The binder covers a largely helical surface of a DUF86 domain-containing protein from an Actinomycetota bacterium, where nonpolar side chains lie among charged residues and short loops.

Target sequence: MIRSDEQRVADILEFADKLERYVLKGYDEFCSEFGTGLAVERLLELIGEATSHLSDEYKQSIPEIPWKEIAGMRTLLAHAYHRIDFAIVWTTATTSVPELARYIRAK

The starting design is a 92-residue minibinder: SFEEKLKELIEELKKNKENDSKDNEKLVKKVIKFIADAEKAKFQLDEKDYSEIADNMNDDAAKKLIKVVYKKKLSSWPFPTLILAIQIKMNQ

Predicted complex (target, then binder):
């Protein structure tokens, strides 16, 4: 069954909201909670997967978002064998994903 | 063109790695500048481009690049993506 752009957008925004909850306590708490890093890594992968299924028309309507870069990060995440550095996960979750969500909501 | 600039950057990285250079600060700045300029111009790299940059960085340059990206809080999508590619390579 093929998902629509509307469903993919809803998924992205839900995952972004979940990411925000994990980072609200700050970087030190983020690094000290064992399961938090894994949850955020998975959410980043899910966001990338959802963006990969958006139509070209939808992506072209928001050219400020670097859709090719987001797809590239998802591909690299899928091939990562080791745990990803907390700083990468934190940076993406606190800056890049909120900006992505902001552009999507303003549409 | 940014495709030509990327090829030139990769060749410089290859020569630096072959020579096992220890003077990597300028090269690190060139990589960061290339990524920032590409982003500003909307030239988007794919995962193979990031992997090729990472594969051709020697370990000293890679570690210095990671430090600069974190210290300067370079946080737009290309920078975490480059760091991820580097970490995948370093863990191999």
């Amino acid at each position: 069954m093929i998902r629509s752009d509307e469903q993919r957008v809803a998924d992205i925004l839900e995952f972004a909201d979940k990411l925000e909850r994990y980072v609200l306590k700050g970087y030190d708490e983020f690094c000290s909670e064992f399961g938090t890093g894994l949850a955020v890594e998975r959410l980043l992968e899910l966001i990338g997967e959802a963006t990969s299924h958006l139509s070209d028309e939808y992506k072209q309507s928001i050219p400020e978002i670097p859709w090719k870069e987001i797809a590239g990060m998802r591909t690299l995440l899928a091939h990562a064998y080791h745990r990803i550095d907390f700083a990468i996960v934190w940076t993406t979750a606190t800056t890049s994903v909120p900006e992505l969500a902001r552009y999507i909501r303003a549409k | 063109s940014f495709e030509e600039k990327l090829k030139e950057l990769i060749e410089e990285l290859k020569k630096n790695k072959e020579n096992d250079s220890k003077d990597n600060e300028k090269l690190v700045k060139k990589v960061i500048k290339f990524i920032a300029d590409a982003e500003k111009a909307k030239f988007q790299l794919d995962e193979k481009d990031y992997s090729e940059i990472a594969d051709n960085m020697n370990d000293d340059a890679a570690k210095k690049l990671i430090k600069v990206v974190y210290k300067k809080k370079l946080s737009s999508w290309p920078f975490p993506t480059l760091i991820l590619a580097i970490q995948i390579k370093m863990n191999q």

All structures and binding effects described here are computed, not measured.

The binder's fifth helix lies across the target's M73, L76, L77, I84 and I88, with binder W77 nestled among target P66, I70, M73, T92, S96 and V97. The binder's third helix and the loop before it face target K68 and E69.

The first candidate is Q44→S + Y70→R + W77→F, and predicted affinity falls sharply. In the binder's loop, serine gives up glutamine's contacts with target P66 and E69 and its hydrogen bond to the K68 backbone. Arginine, in the fourth helix, gains a salt bridge to target D85, while the smaller phenylalanine no longer reaches target V97. No single replacement can be blamed, and the starting design stays.

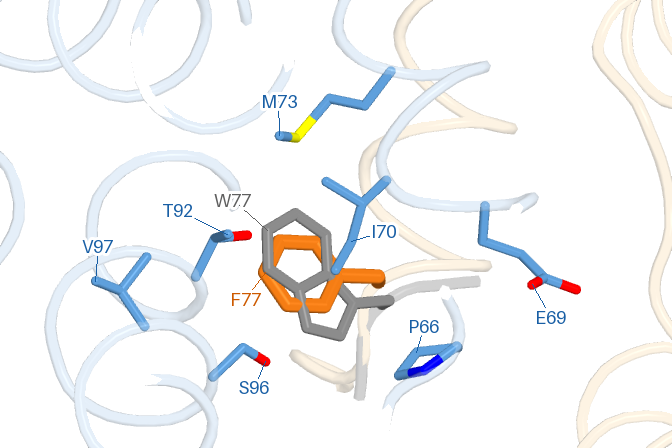
W77→F near target P66, I70, M73, T92 and V97, with the old side chain gray, the new one orange and target residues blue. Only one of the repeated predictions is pictured each time, with dashes for its possible hydrogen bonds; the description keeps to bonds found in a majority of the models.

L74→F leaves predicted affinity about level. This loop leucine only grazes target T91, and phenylalanine makes no lasting contact, so there seems little at stake. Leucine is retained.

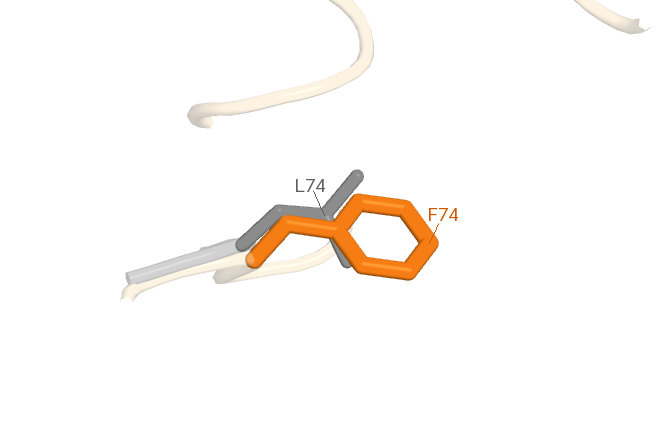
L74→F, with no target residue near enough to draw.

With L84→V, the predicted effect is neutral. Valine keeps this fifth-helix position against target L76, L77 and I84 and also meets M73. The nonpolar patch appears to accept a smaller hydrocarbon side chain, but the replacement is not adopted.

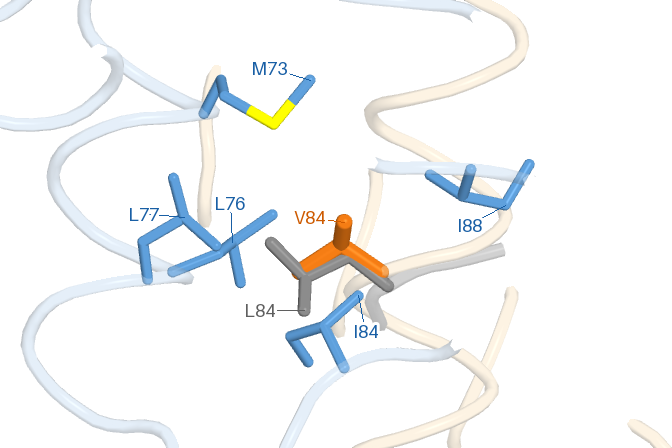
L84→V among target M73, L76, L77, I84 and I88.

K42→M is predicted to destabilize the complex severely and is discarded. The loop lysine merely brushes target P63 and E64, yet with methionine no reliable bound arrangement emerges. Its positive charge may matter near acidic E64, though such light contacts do not explain the size of the loss.

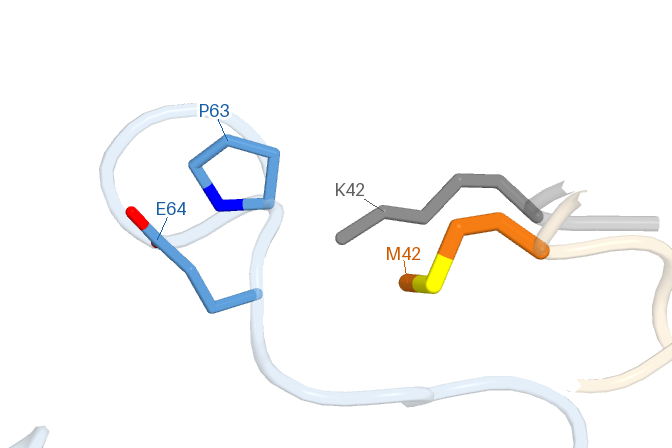
K42→M overlaid on the earlier design's pose, beside target P63 and E64.

For L45→R, predicted affinity drops steeply. This loop leucine hydrogen-bonds to target E69 through its backbone, which arginine could also do, but the candidate cannot be placed confidently on the target. Perhaps leucine's side chain helps to shape the loop, and it stays.

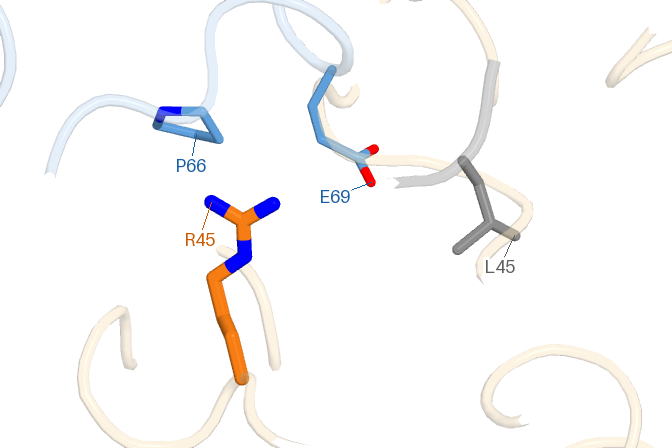
L45→R overlaid on the earlier design's pose, near target P66 and E69.

I83→L has a positive predicted effect and gives the best design so far. Both side chains rest against target I88, so the contacts offer no explanation. Leucine generally suits a helix better than isoleucine, which branches close to the backbone, and it may steady the fifth helix.

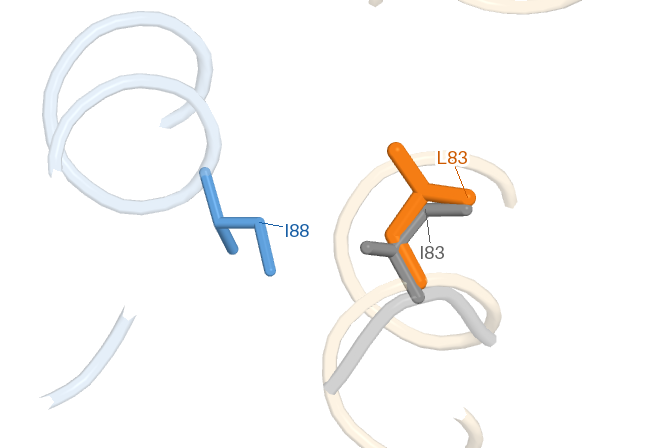
I83→L beside target I88.

Built on that design, I88→K brings a large fall in predicted affinity. The binder's I88, farther along the fifth helix, sits against target L76 and A80, whereas lysine just skims L76 and H79. A charged tip is probably a poor match for this nonpolar spot, and isoleucine remains.

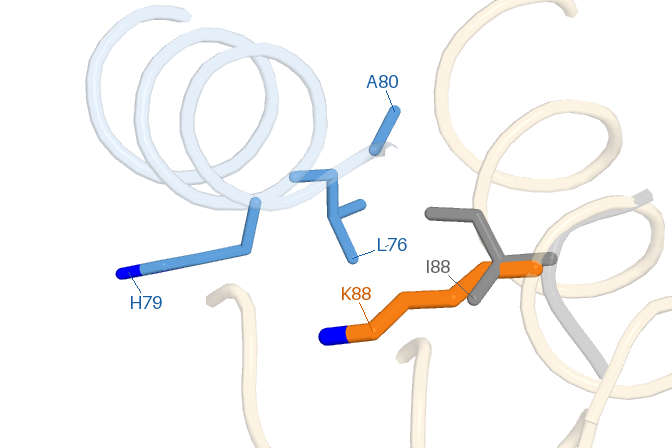
Binder I88→K near target L76, H79 and A80.

The predicted effect of Y70→W + W77→V + T81→Y is strongly negative. No dependable pose is found, leaving the old contacts with target A87, M73 and the pocket around binder W77 unaccounted for. Valine could underfill that pocket, and the new rings could crowd their neighbours, but these possibilities cannot be separated. None of the replacements is kept.

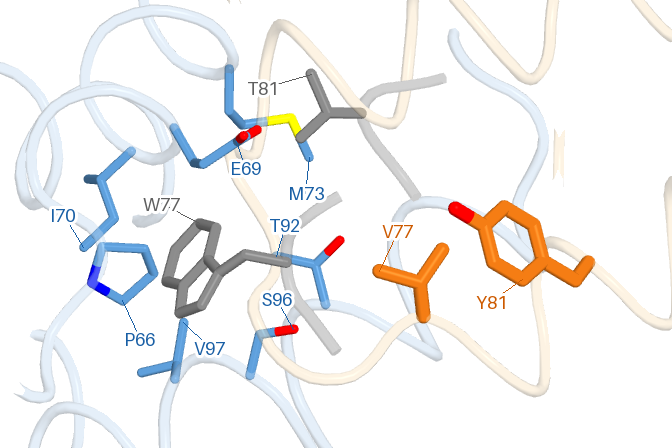
W77→V + T81→Y overlaid on the earlier design's pose, near target P66, E69, I70, M73 and T92.

P80→M is predicted to stabilize the complex, making it the best design so far. Proline in the fifth helix touches target M73, while methionine reaches T91. Hydrogen bonds also appear from binder Y70, W77 and T81 to the backbones of target I88, S96 and E69, respectively. A flexible nonpolar side chain, together with the backbone NH that proline lacks, may let the helix settle more closely.

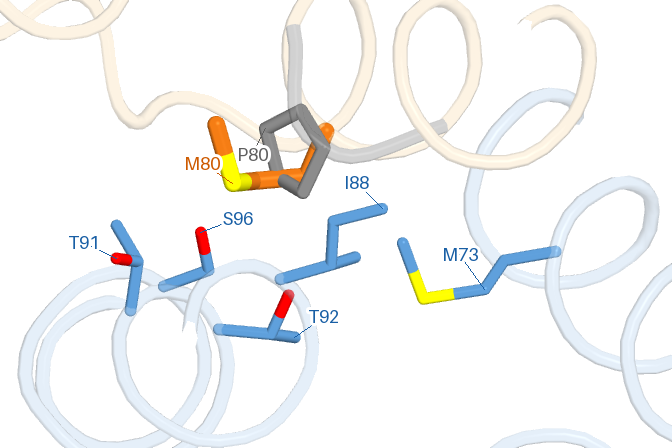
P80→M among target M73, I88, T91, T92 and S96.

With K63→S + Y70→Q + M80→P, predicted affinity falls. Binder position 63, in the fourth helix, has no stable target contact either way. Glutamine loses tyrosine's bond to the target I88 backbone, proline makes only glancing contacts, and the new bonds from binder W77 and T81 vanish. This fits a reversal of methionine's benefit, although the other replacements may contribute. The M80 design stands.

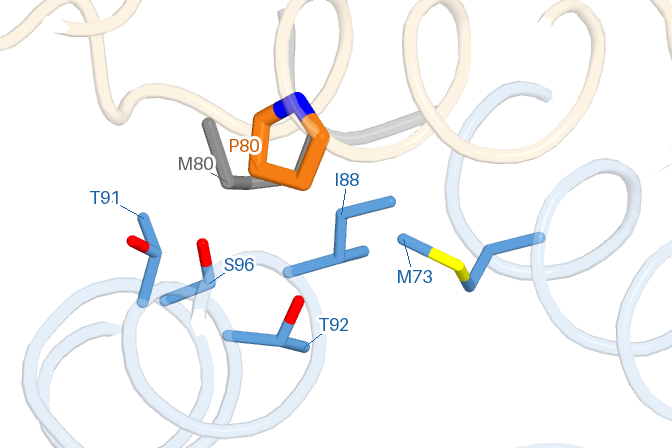
M80→P near target M73, I88, T91 and T92.

Y70→V has a negative predicted effect and is dropped. Tyrosine leans on target A87 and bonds to the I88 backbone, while the short valine holds no contact. Binder S75 also loses its backbone hydrogen bond to target T95, suggesting that the disturbance spreads.

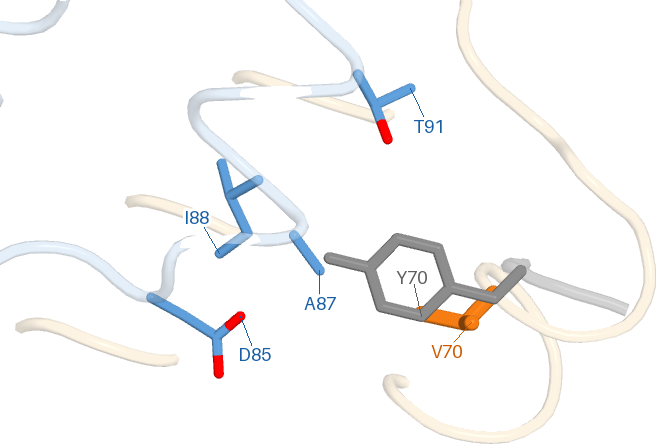
Y70→V near target D85, A87, I88 and T91.

Predicted affinity is essentially unchanged by Q44→M. Glutamine now bonds to the backbones of target W67 and K68. Methionine cannot make those bonds but lies along target P66, W67, K68 and E69, so packing by a similarly long side chain may compensate. Glutamine is kept.

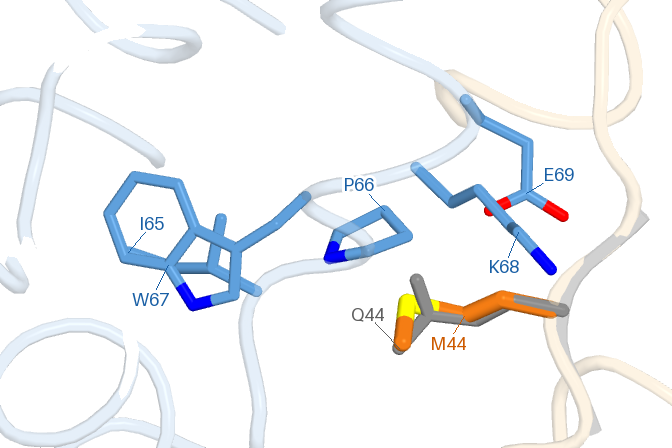
Q44→M alongside target P66, W67, K68 and E69.

W77→Y makes little predicted difference. Tyrosine gives up target P66, V97 and L100, but keeps I70, M73, T92 and S96, adds E69 and still hydrogen-bonds with S96, now through its own backbone. Binder P78 takes up contact with P66. The pocket seems to tolerate this other polar aromatic, though tryptophan is carried forward.

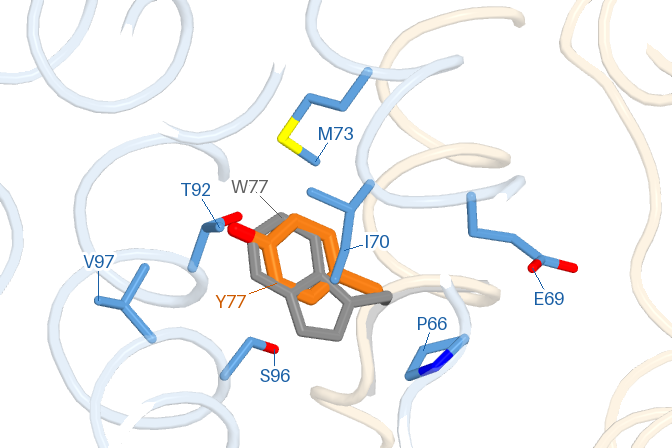
W77→Y among target P66, E69, I70, M73, T92 and S96.

For L84→W, the predicted effect is heavily negative. Tryptophan leaves target L76, reaches target L44, M73, I88 and V89, and bonds to T92. Meanwhile, binder S75 loses its backbone bond to target T95, binder T81 leaves M73, and binder Q87 loses its bond to the target R83 backbone. The bulky ring probably gains its contacts by displacing its neighbours, so leucine stays.

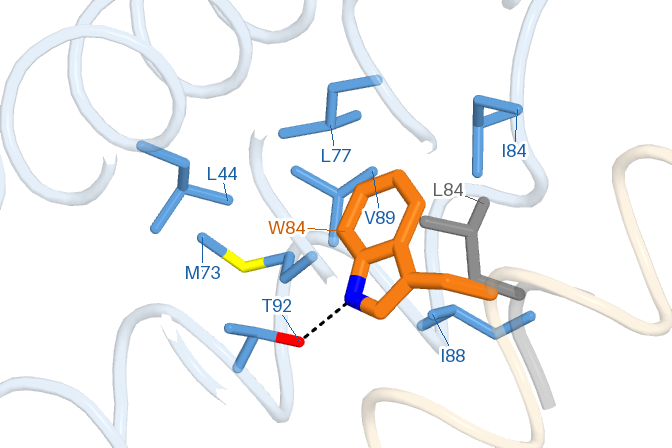
L84→W among target L44, M73, L77, I84, I88, V89 and T92.

Q44→T + L45→R + T81→R is predicted to destabilize the complex greatly and is set aside. Both arginines form salt bridges with target E69, but the backbone-mediated bonds from binder positions 44, 45 and 81 disappear, and threonine touches only target K68. Charge pairing apparently cannot make up for the altered fit. L45→R is costly alone, but its share here is unknown.

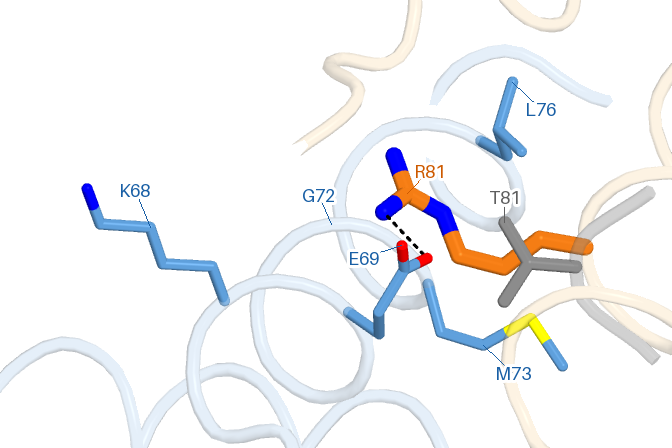
T81→R near target E69, G72, M73 and L76.

S51→K has no appreciable predicted effect. Serine in the third helix hardly reaches target L76, whereas lysine's longer chain lies against it. This contact seems to be worth little, and serine remains.

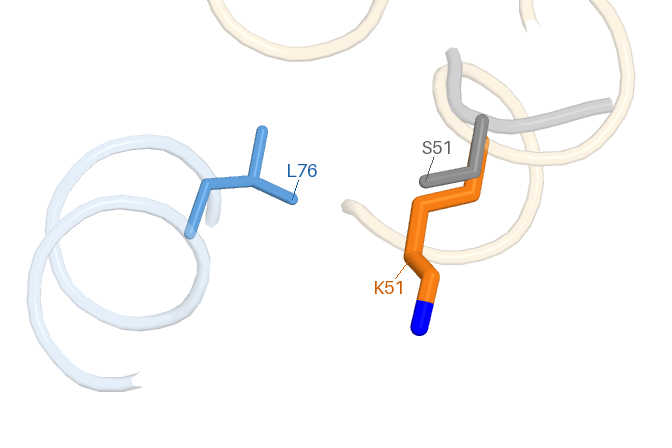
S51→K beside target L76.

After Y70→E, predicted affinity holds roughly steady. Glutamate forfeits tyrosine's contacts with target A87 and I88 and sits near the like charge of D85. The contacts do not explain why this is tolerated when valine is not, although glutamate's greater preference for helices might help. Tyrosine is retained.

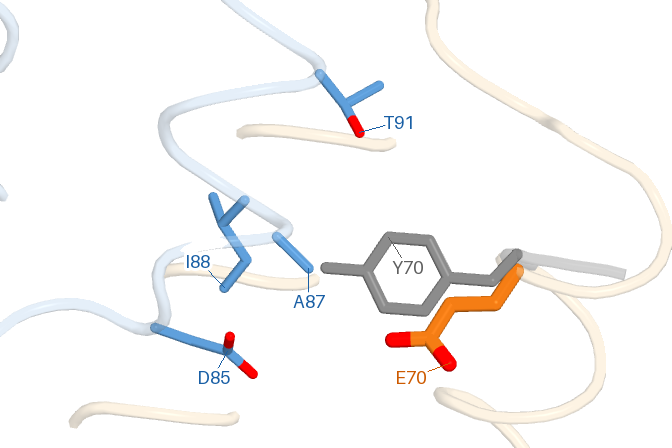
Y70→E near target D85, A87, I88 and T91.

With L45→G + L84→N + Q87→Y, predicted affinity plunges. Glycine preserves the backbone bond to target E69 but may loosen the loop. Polar asparagine loses target L77 and I84, and tyrosine keeps glutamine's packing without its bonds to the backbones of target R83 and D85. Any of these could be costly, and none is adopted.

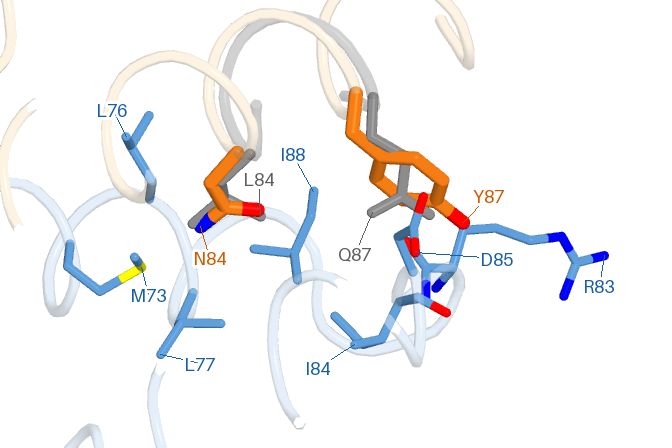
Q87→Y + L84→N near target L76, L77, R83, I84 and D85.

K42→R + E47→D + Y50→H raises predicted affinity and is carried forward. Arginine still touches target P63. In the third helix, aspartate still meets target G72, T75 and L76, and histidine keeps tyrosine's packing and hydrogen bond with target E69. Each replacement preserves a charge or a polar ring, so a finer fit is plausible, but the contacts neither explain the gain nor show which is responsible.

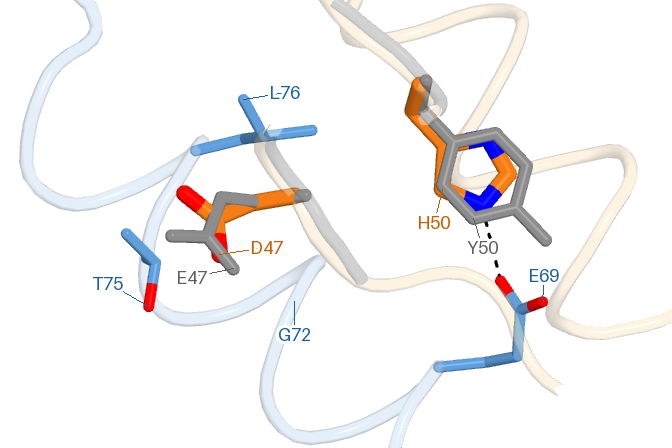
E47→D + Y50→H near target E69, G72, T75 and L76.

The best design overall carries K42→R + E47→D + Y50→H + P80→M + I83→L. It has a confidently modelled interface and far higher predicted affinity than the start: SFEEKLKELIEELKKNKENDSKDNEKLVKKVIKFIADAEKARFQLDDKDHSEIADNMNDDAAKKLIKVVYKKKLSSWPFMTLLLAIQIKMNQ

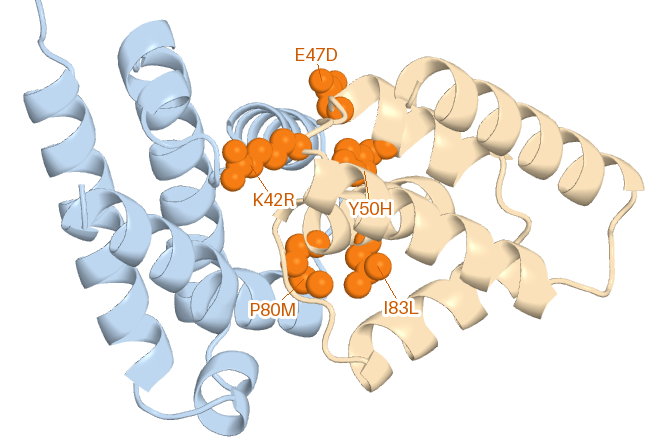
The whole final complex, with the target pale blue, the binder pale orange and side chains that differ from the start as orange spheres.

On this target, the predictions favor a fifth helix with well-fitted, mostly nonpolar side chains. That means tryptophan or tyrosine at binder position 77 by target I70, M73 and T92, methionine at 80 against T91, and leucine at 83 against target I88. Position 84 suits leucine or valine over target L76, L77 and I84, and 88 suits isoleucine by L76 and A80.

Around this core, the favored design has binder S75 bonded to target T95 and S96, binder Q87 bonded to the target R83 and D85 backbones, and tyrosine at 70, where glutamate also serves. Along target P63 to L76, the predictions favor a positive side chain at binder position 42, glutamine or methionine at 44, leucine at 45, and D47 with H50, which are tested only together with R42. They argue against methionine at 42, arginine at 45, valine at 70, proline at 80, a bulky ring at 84 and lysine at 88, and against adding contacts or salt bridges at the expense of the existing fit.